# A nanobody against a bacterial ACT domain-containing protein

The surface this nanobody covers on its target, a bacterial ACT domain-containing protein, has three parts: a loop bearing two phenylalanines, a helix with exposed glutamates, and an edge of charged residues.

Target: MLCYIDINRIGGFFMRVEQISVLLRNEPGVLSKILGTISNGDINILGLTINETAAFGELRLIVNDTQKTRELLEKIDISHNIVKVIVVKLPDRPGELLKIASLLSDYDINIDYIYTLSSGRKFAFVVIKSWDMPATQEILLEKEIEIVSIEEILSN

Starting nanobody: EVQLVESGGGLVRAGGSLRLSCAASLRTSPDVYYGMGWFRQDPGKEREFVAAINEKGYILSYPDSVKGRFTISKDNARNAVYLQMNNLKPEDTAVYYCAVELAYRGSDEETFYWGQGTQVTVSS

The predicted pose of the binder on its target:
Amino acid sequence: MLCYIDINRIGGFFMRVEQISVLLRNEPGVLSKILGTISNGDINILGLTINETAAFGELRLIVNDTQKTRELLEKIDISHNIVKVIVVKLPDRPGELLKIASLLSDYDINIDYIYTLSSGRKFAFVVIKSWDMPATQEILLEKEIEIVSIEEILSN
Amino acid sequence: EVQLVESGGGLVRAGGSLRLSCAASLRTSPDVYYGMGWFRQDPGKEREFVAAINEKGYILSYPDSVKGRFTISKDNARNAVYLQMNNLKPEDTAVYYCAVELAYRGSDEETFYWGQGTQVTVSS
């Protein structure tokens, strides 16, 4: 089945998914507090990763309700930003991530990070953040790699 | 700043055809990416995506409601986009809006520009 995307639901012709980026202070229990708050708010985490910098960690979240999650984080005084990322749908088989990495490397595009949203299906959703997101989208469209909206992620 | 000039709307009988045109006054550079396309809107409803094409001519998608009947195309020299609408049906009646979205290298901010809209009316 071809995946049809409603551009109005994703905010335009540049197909982005909202990722919440949370600054983690270097103190015990901050991650537990954040994850507990999200769980108590009845929010599903579709994917997460943590990146550590010299002074802070960064928690990266894709959730089923970004606005509600932002409101909950504001209530507990947790600094966060929205980062717009690209999510692609790839066959869940060996070498598919390498194909993406090699493609972007061939166009001299630096990948900031890449991670998967687990599905347990015959495909995988892969999150891409690069140093040139508009160019990344153009290359993916040129190579007919399927870019998906949050609505498609939620319906699978 | 982007200005959009739409044309080609009107009244047509079911089964007929119309061609919409949209010319954009936009400045291109290596740091600017754009998509151009069409939305349509019935009174009291949200705008519905119809078709879009990026600056290099790659087509984003067509919804099932228009696939096979509508074709988007682009004239790079004029920064113009066209929507060929064939085999029109009464349910295609709407105000059709041209849109341009700009994105910039290194920015998470994208900006939409909308035309004034052109009425398409398909009579039985």

Numbering runs sequentially along each chain, with no antibody scheme. The target's loop holds F13 and F14, its helix includes P134 through E142, and its edge includes R16, K84, K129 and D132.

Nothing here is measured: the structures are predictions, and each mutation's effect is inferred from how a model rates the interface. Every mutant is compared with the parent, the best design so far.

## CDR3, CDR1 and the rim of the interface

V100L enlarges a CDR3 valine that only grazes the target's F13. The modelled interface deteriorates. No reliable pose emerges, and so slight an original contact does little to explain why.

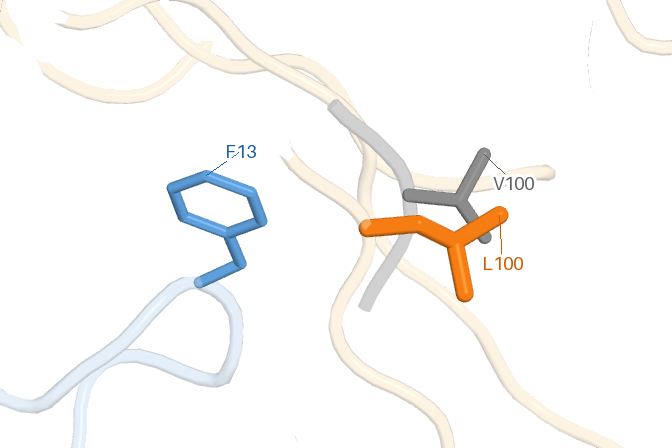
V100L near the target's F13, with the old side chain in gray, the new one in orange and target residues in blue. Only one of the repeated predictions is pictured each time, with dashes for its possible hydrogen bonds; the text goes by what most predictions agree on, which may be fewer bonds.

Y58W+Y104W replaces two tyrosines: Y58 in CDR2 lies against the target's E142 and hydrogen bonds to it, while Y104 in CDR3 brushes P134. The calculation is essentially indifferent, and the parent stays. W58 still rests on E142 without the hydrogen bond, and W104 remains peripheral, so that bond may be dispensable.

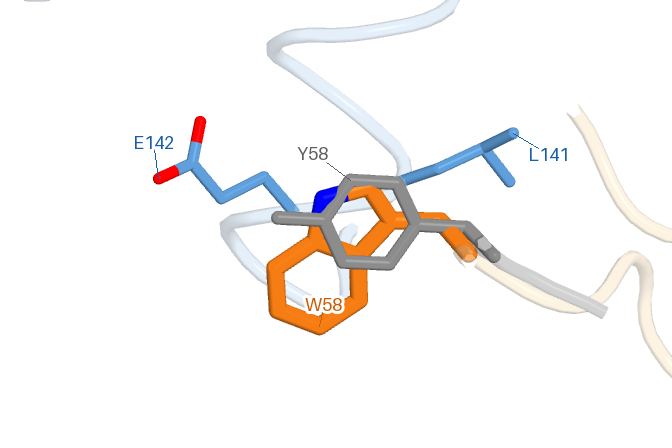
Y58W beside the target's L141 and E142.

Y33W alters a CDR1 tyrosine that sits against the target's F14, P134, A135 and E138 and hydrogen bonds to D132. This mutant is disfavored by the calculation, which cannot place it with confidence. Tyrosine probably offers a fit, and a hydroxyl, that tryptophan cannot reproduce.

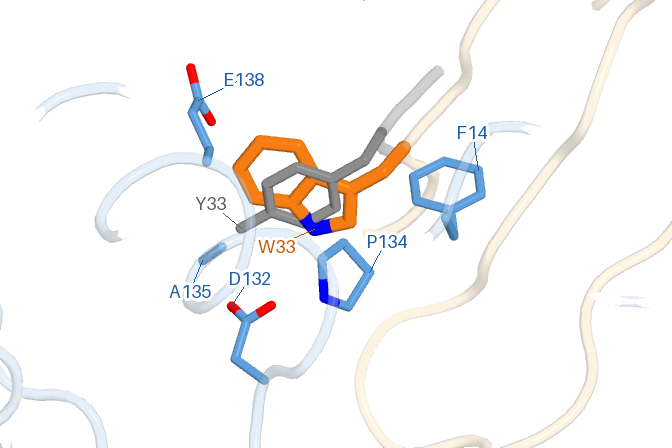
Y33W among the target's F14, D132, P134, A135 and E138.

R105L+F112L changes two CDR3 residues. R105 forms a salt bridge with the target's D132, and F112 leans on G12 and F13. The modelled interface worsens, leaving no dependable pose. Losing the charge pair, the aromatic ring or both could be responsible.

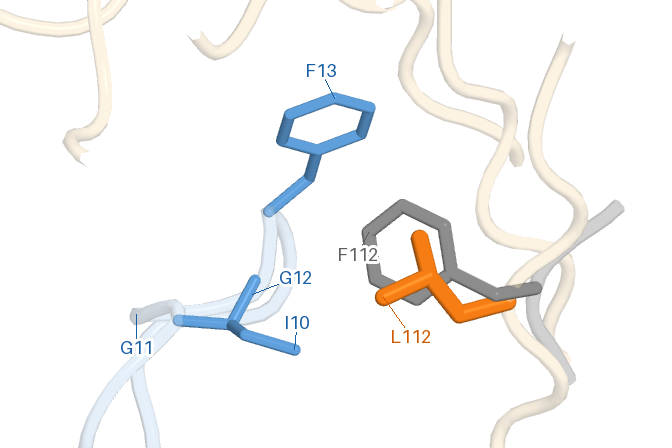
F112L by the target's I10, G11, G12 and F13.

E101W replaces a CDR3 glutamate that lies along the target's F13 and F14 and hydrogen bonds to their backbone. The calculation disfavors it and finds no convincing arrangement. A carboxylate can accept hydrogen bonds from backbone amides, which a bulky indole cannot.

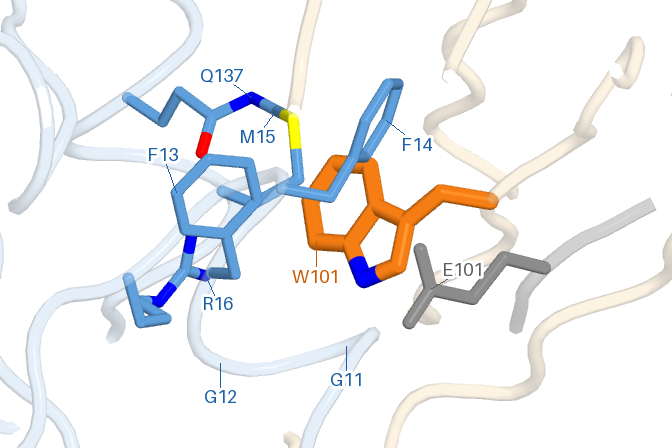
E101W along the target's G11 to R16, with Q137 nearby.

## CDR2 and the pocket around F13

K56D reverses the charge of a CDR2 lysine that forms a salt bridge with the target's E138. The modelled interface deteriorates, and the pose becomes uncertain. An aspartate here would likely repel E138, especially with the nanobody's E55 next door.

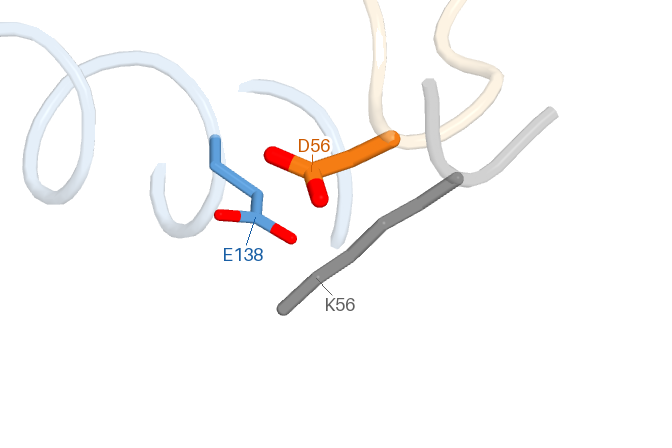
K56D opposite the target's E138.

L60A+A99V shrinks a CDR2 leucine touching the target's F13 and M15, and enlarges a CDR3 alanine touching F13. The pair is disfavored, with no trustworthy pose. It may open a gap on one side of F13 or crowd the other.

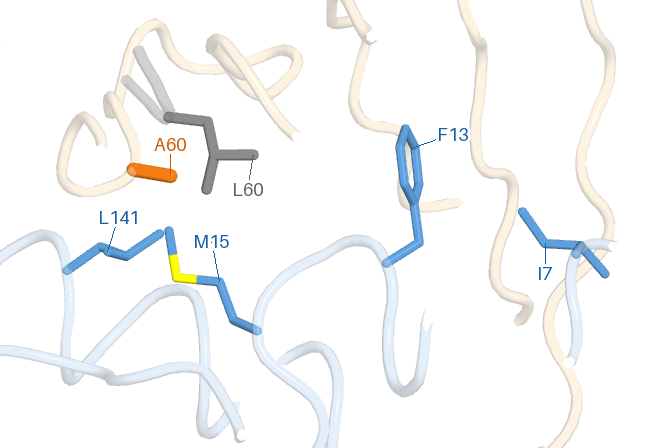
L60A near the target's I7, F13, M15 and L141.

E55Y removes a CDR2 negative charge lying close to the target's own E138. Despite the prospect of less repulsion, the modelled interface deteriorates and no firm pose is found. The original contacts do not account for this.

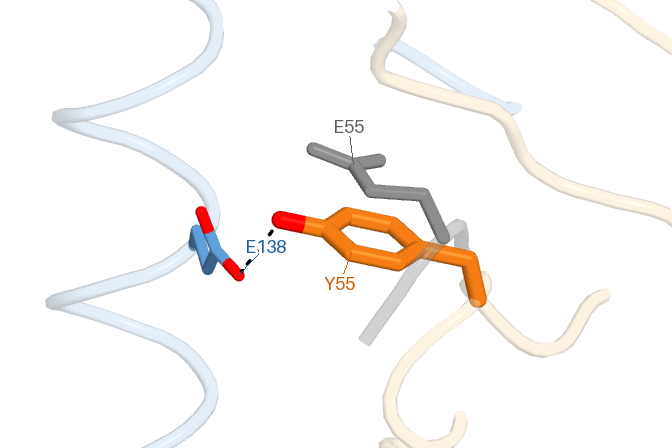
E55Y near the target's E138.

G35A+Y58F adds a methyl group to a CDR1 glycine that scarcely reaches the target's F13 and F14, and removes the hydroxyl that bonds Y58 to E142. The modelled interface improves, and this mutant becomes the parent. A35 now nestles against both phenylalanines, while F58 stays on E142. Filling a small hollow is a plausible gain, although neither mutation is tested alone.

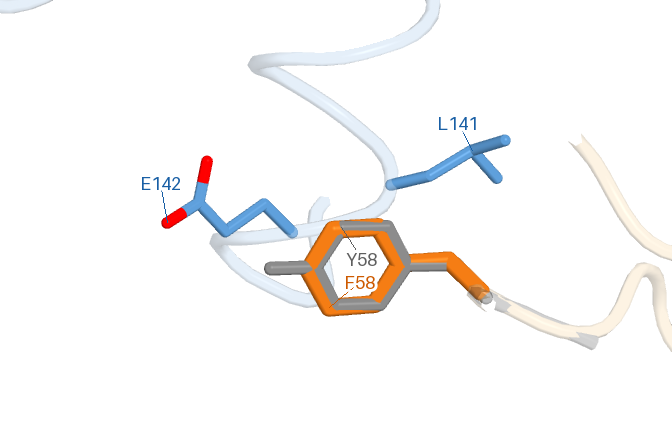
Y58F beside the target's L141 and E142.

I59T changes a CDR2 isoleucine with no consistent target contact. The calculation favors it, so T59 joins the parent. The threonine just reaches the target's L141, and the salt bridge between the nanobody's K56 and E138 disappears. These contacts do not explain the gain, which may be indirect.

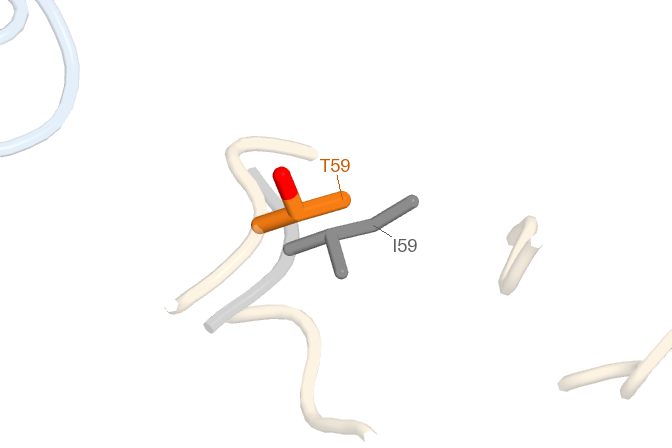
I59T, with no target residue close enough to be drawn.

## Facing the helix

A103S adds a hydroxyl to a CDR3 alanine tucked against the target's F14 and P134. The modelled interface deteriorates sharply, with no reliable pose. A polar group is probably hard to accommodate between these nonpolar rings.

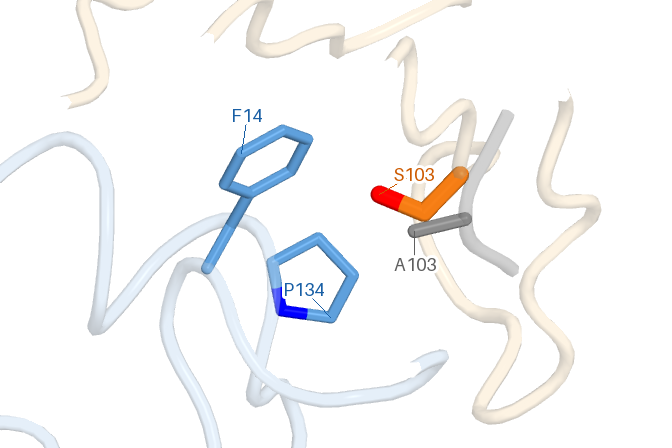
A103S next to the target's F14 and P134.

F58R puts a positive charge in place of the ring now lying on the target's L141 and E142. It is strongly disfavored by the calculation. Yet R58 keeps both contacts, forms a salt bridge with E138 and hydrogen bonds to the backbone of L141. The nanobody's N54 also bonds to E138, while Y33 and E55 lose their packing there. The new polar contacts may come at the cost of a better existing fit.

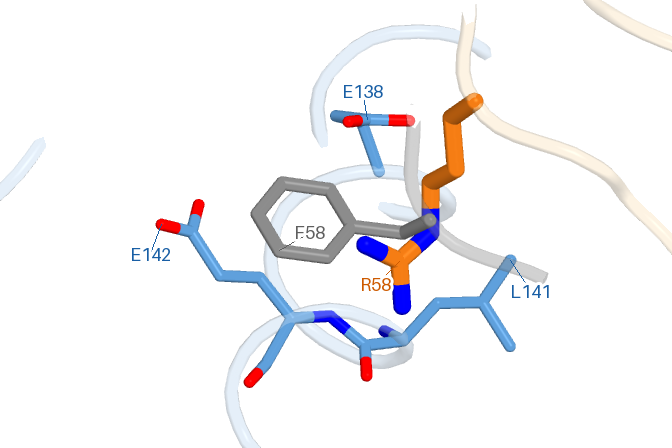
F58R by the target's E138, L141 and E142.

Y33M+F58N removes two rings: Y33, which bridges the target's F14, D132 and helix, and F58, on L141 and E142. The modelled interface suffers badly, and no pose is dependable. The blame cannot be divided, but the result is consistent with both positions preferring their aromatic side chains.

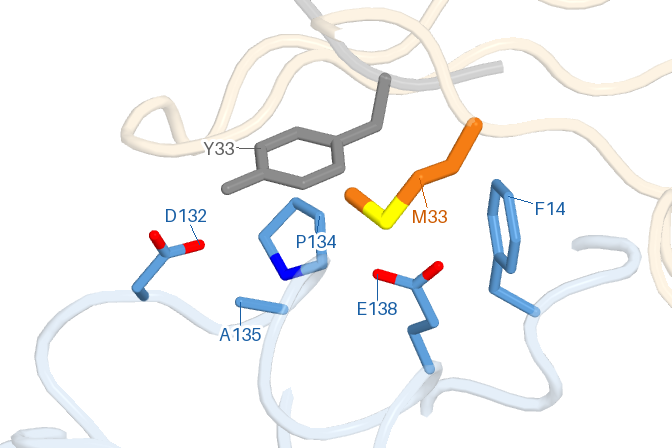
Y33M among the target's F14, D132, P134, A135 and E138.

## The phenylalanine loop and the charged edge

L60T shortens the leucine resting on the target's F13 and M15 and makes it polar. The calculation disfavors the change. T60 loses steady contact and the interface shifts: the nanobody's Y33 and E55 no longer pack against E138, while N54 bonds to it, T59 settles on L141 and E110 pairs with K84. Leucine's nonpolar reach appears to matter, as the mutant containing L60A also suggests.

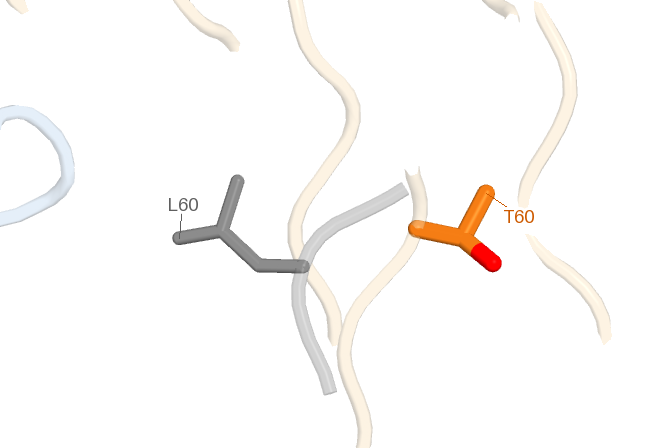
L60T with the old binder laid onto the new pose, and no target residue close enough to be drawn.

G37S+A99S introduces hydroxyls at G37 in CDR1, which skims the target's F13, and A99, which presses against it. The modelled interface deteriorates. Neither serine holds a steady contact, and framework residues F39 and F49 lose F13, although F49 finds G12, N54 reaches F13 and K56 regains its bridge to E138. Added polarity probably unsettles the pocket.

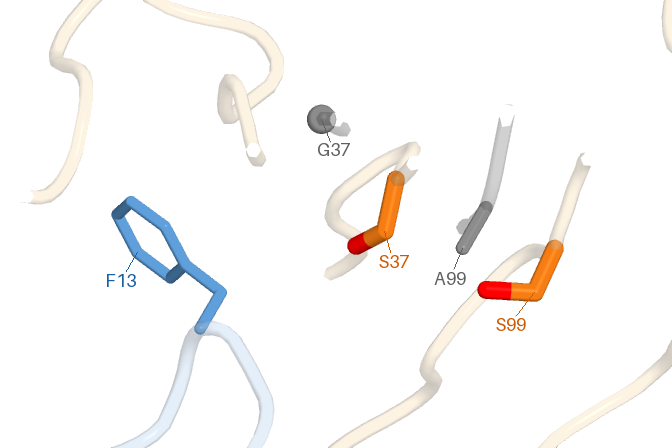
A99S and G37S around the target's F13.

F58Y+F112Y adds hydroxyls to F58, on the target's L141 and E142, and to F112, now on I7, G12 and F13. This pair is heavily disfavored. Y58 retains only E142 and Y112 only G12. Elsewhere, the nanobody's E110 pairs with K84, while D108 loses its packing on K84 and E55 on E138. A hydroxyl at 112 may fit poorly in its nonpolar surroundings, though it is not tested alone.

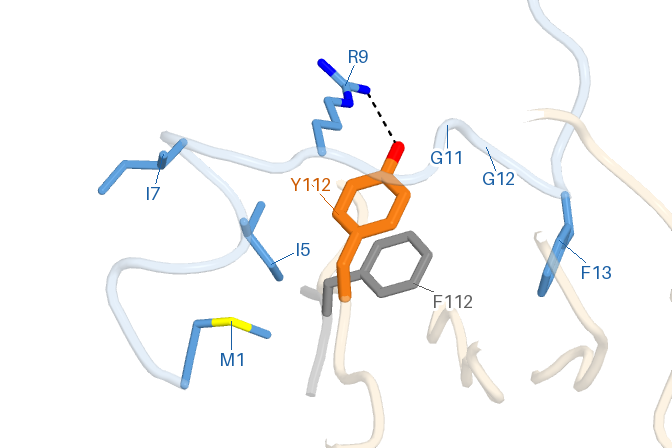
F112Y near the target's I7, G12, F13 and neighboring residues.

F58Y+E110M restores the same tyrosine over the target's L141 and E142 and replaces E110 in CDR3. That glutamate began with salt bridges to R16 and K84, but in the parent it only grazes F14 and R16. The modelled interface improves, and both mutations are kept. Y58 holds L141 and E142, and M110 lies against R16, perhaps along the arginine's nonpolar stem. Since F58Y appears in both mutants, the contrast casts suspicion on F112Y and hints that M110 helps.

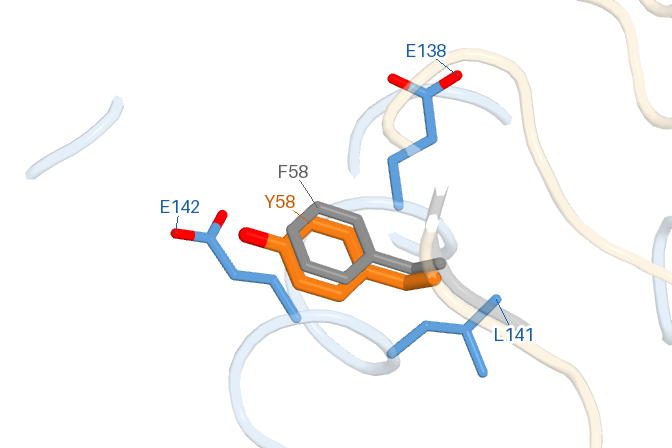
F58Y beside the target's E138, L141 and E142.

## What the target wants

The best design carries G35A+I59T+E110M, with position 58 back to tyrosine. Its modelled interface is confident and greatly improved over the start.

Final nanobody: EVQLVESGGGLVRAGGSLRLSCAASLRTSPDVYYAMGWFRQDPGKEREFVAAINEKGYTLSYPDSVKGRFTISKDNARNAVYLQMNNLKPEDTAVYYCAVELAYRGSDEMTFYWGQGTQVTVSS

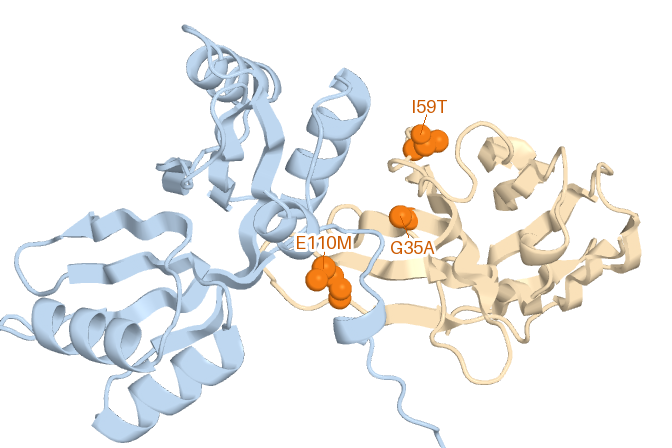
The whole final complex, with the target in pale blue, the nanobody in pale orange and side chains that differ from the start as orange spheres.

The predictions favor a close, nonpolar enclosure for the target's F13 and F14. On the nanobody, that means alanines at 35, 99 and 103, leucine at 60, and phenylalanines at 39, 49 and 112, with E101 bonding to the loop's backbone.

Along the target's helix, they favor tyrosine at nanobody position 33, an aromatic ring at 58 and threonine at 59, with E55 and K56 left alone. At the charged edge, the favored design pairs its R105 and D108 with the target's D132 and K129, and lays methionine 110 on R16.

The calculations argue against new hydroxyls around the two phenylalanines, extra bulk at 33, 100 or 101, a shorter side chain at 60 and a negative charge at 56. They also caution against chasing salt bridges: R58 gains one and is strongly disfavored, while I59T loses one and is favored.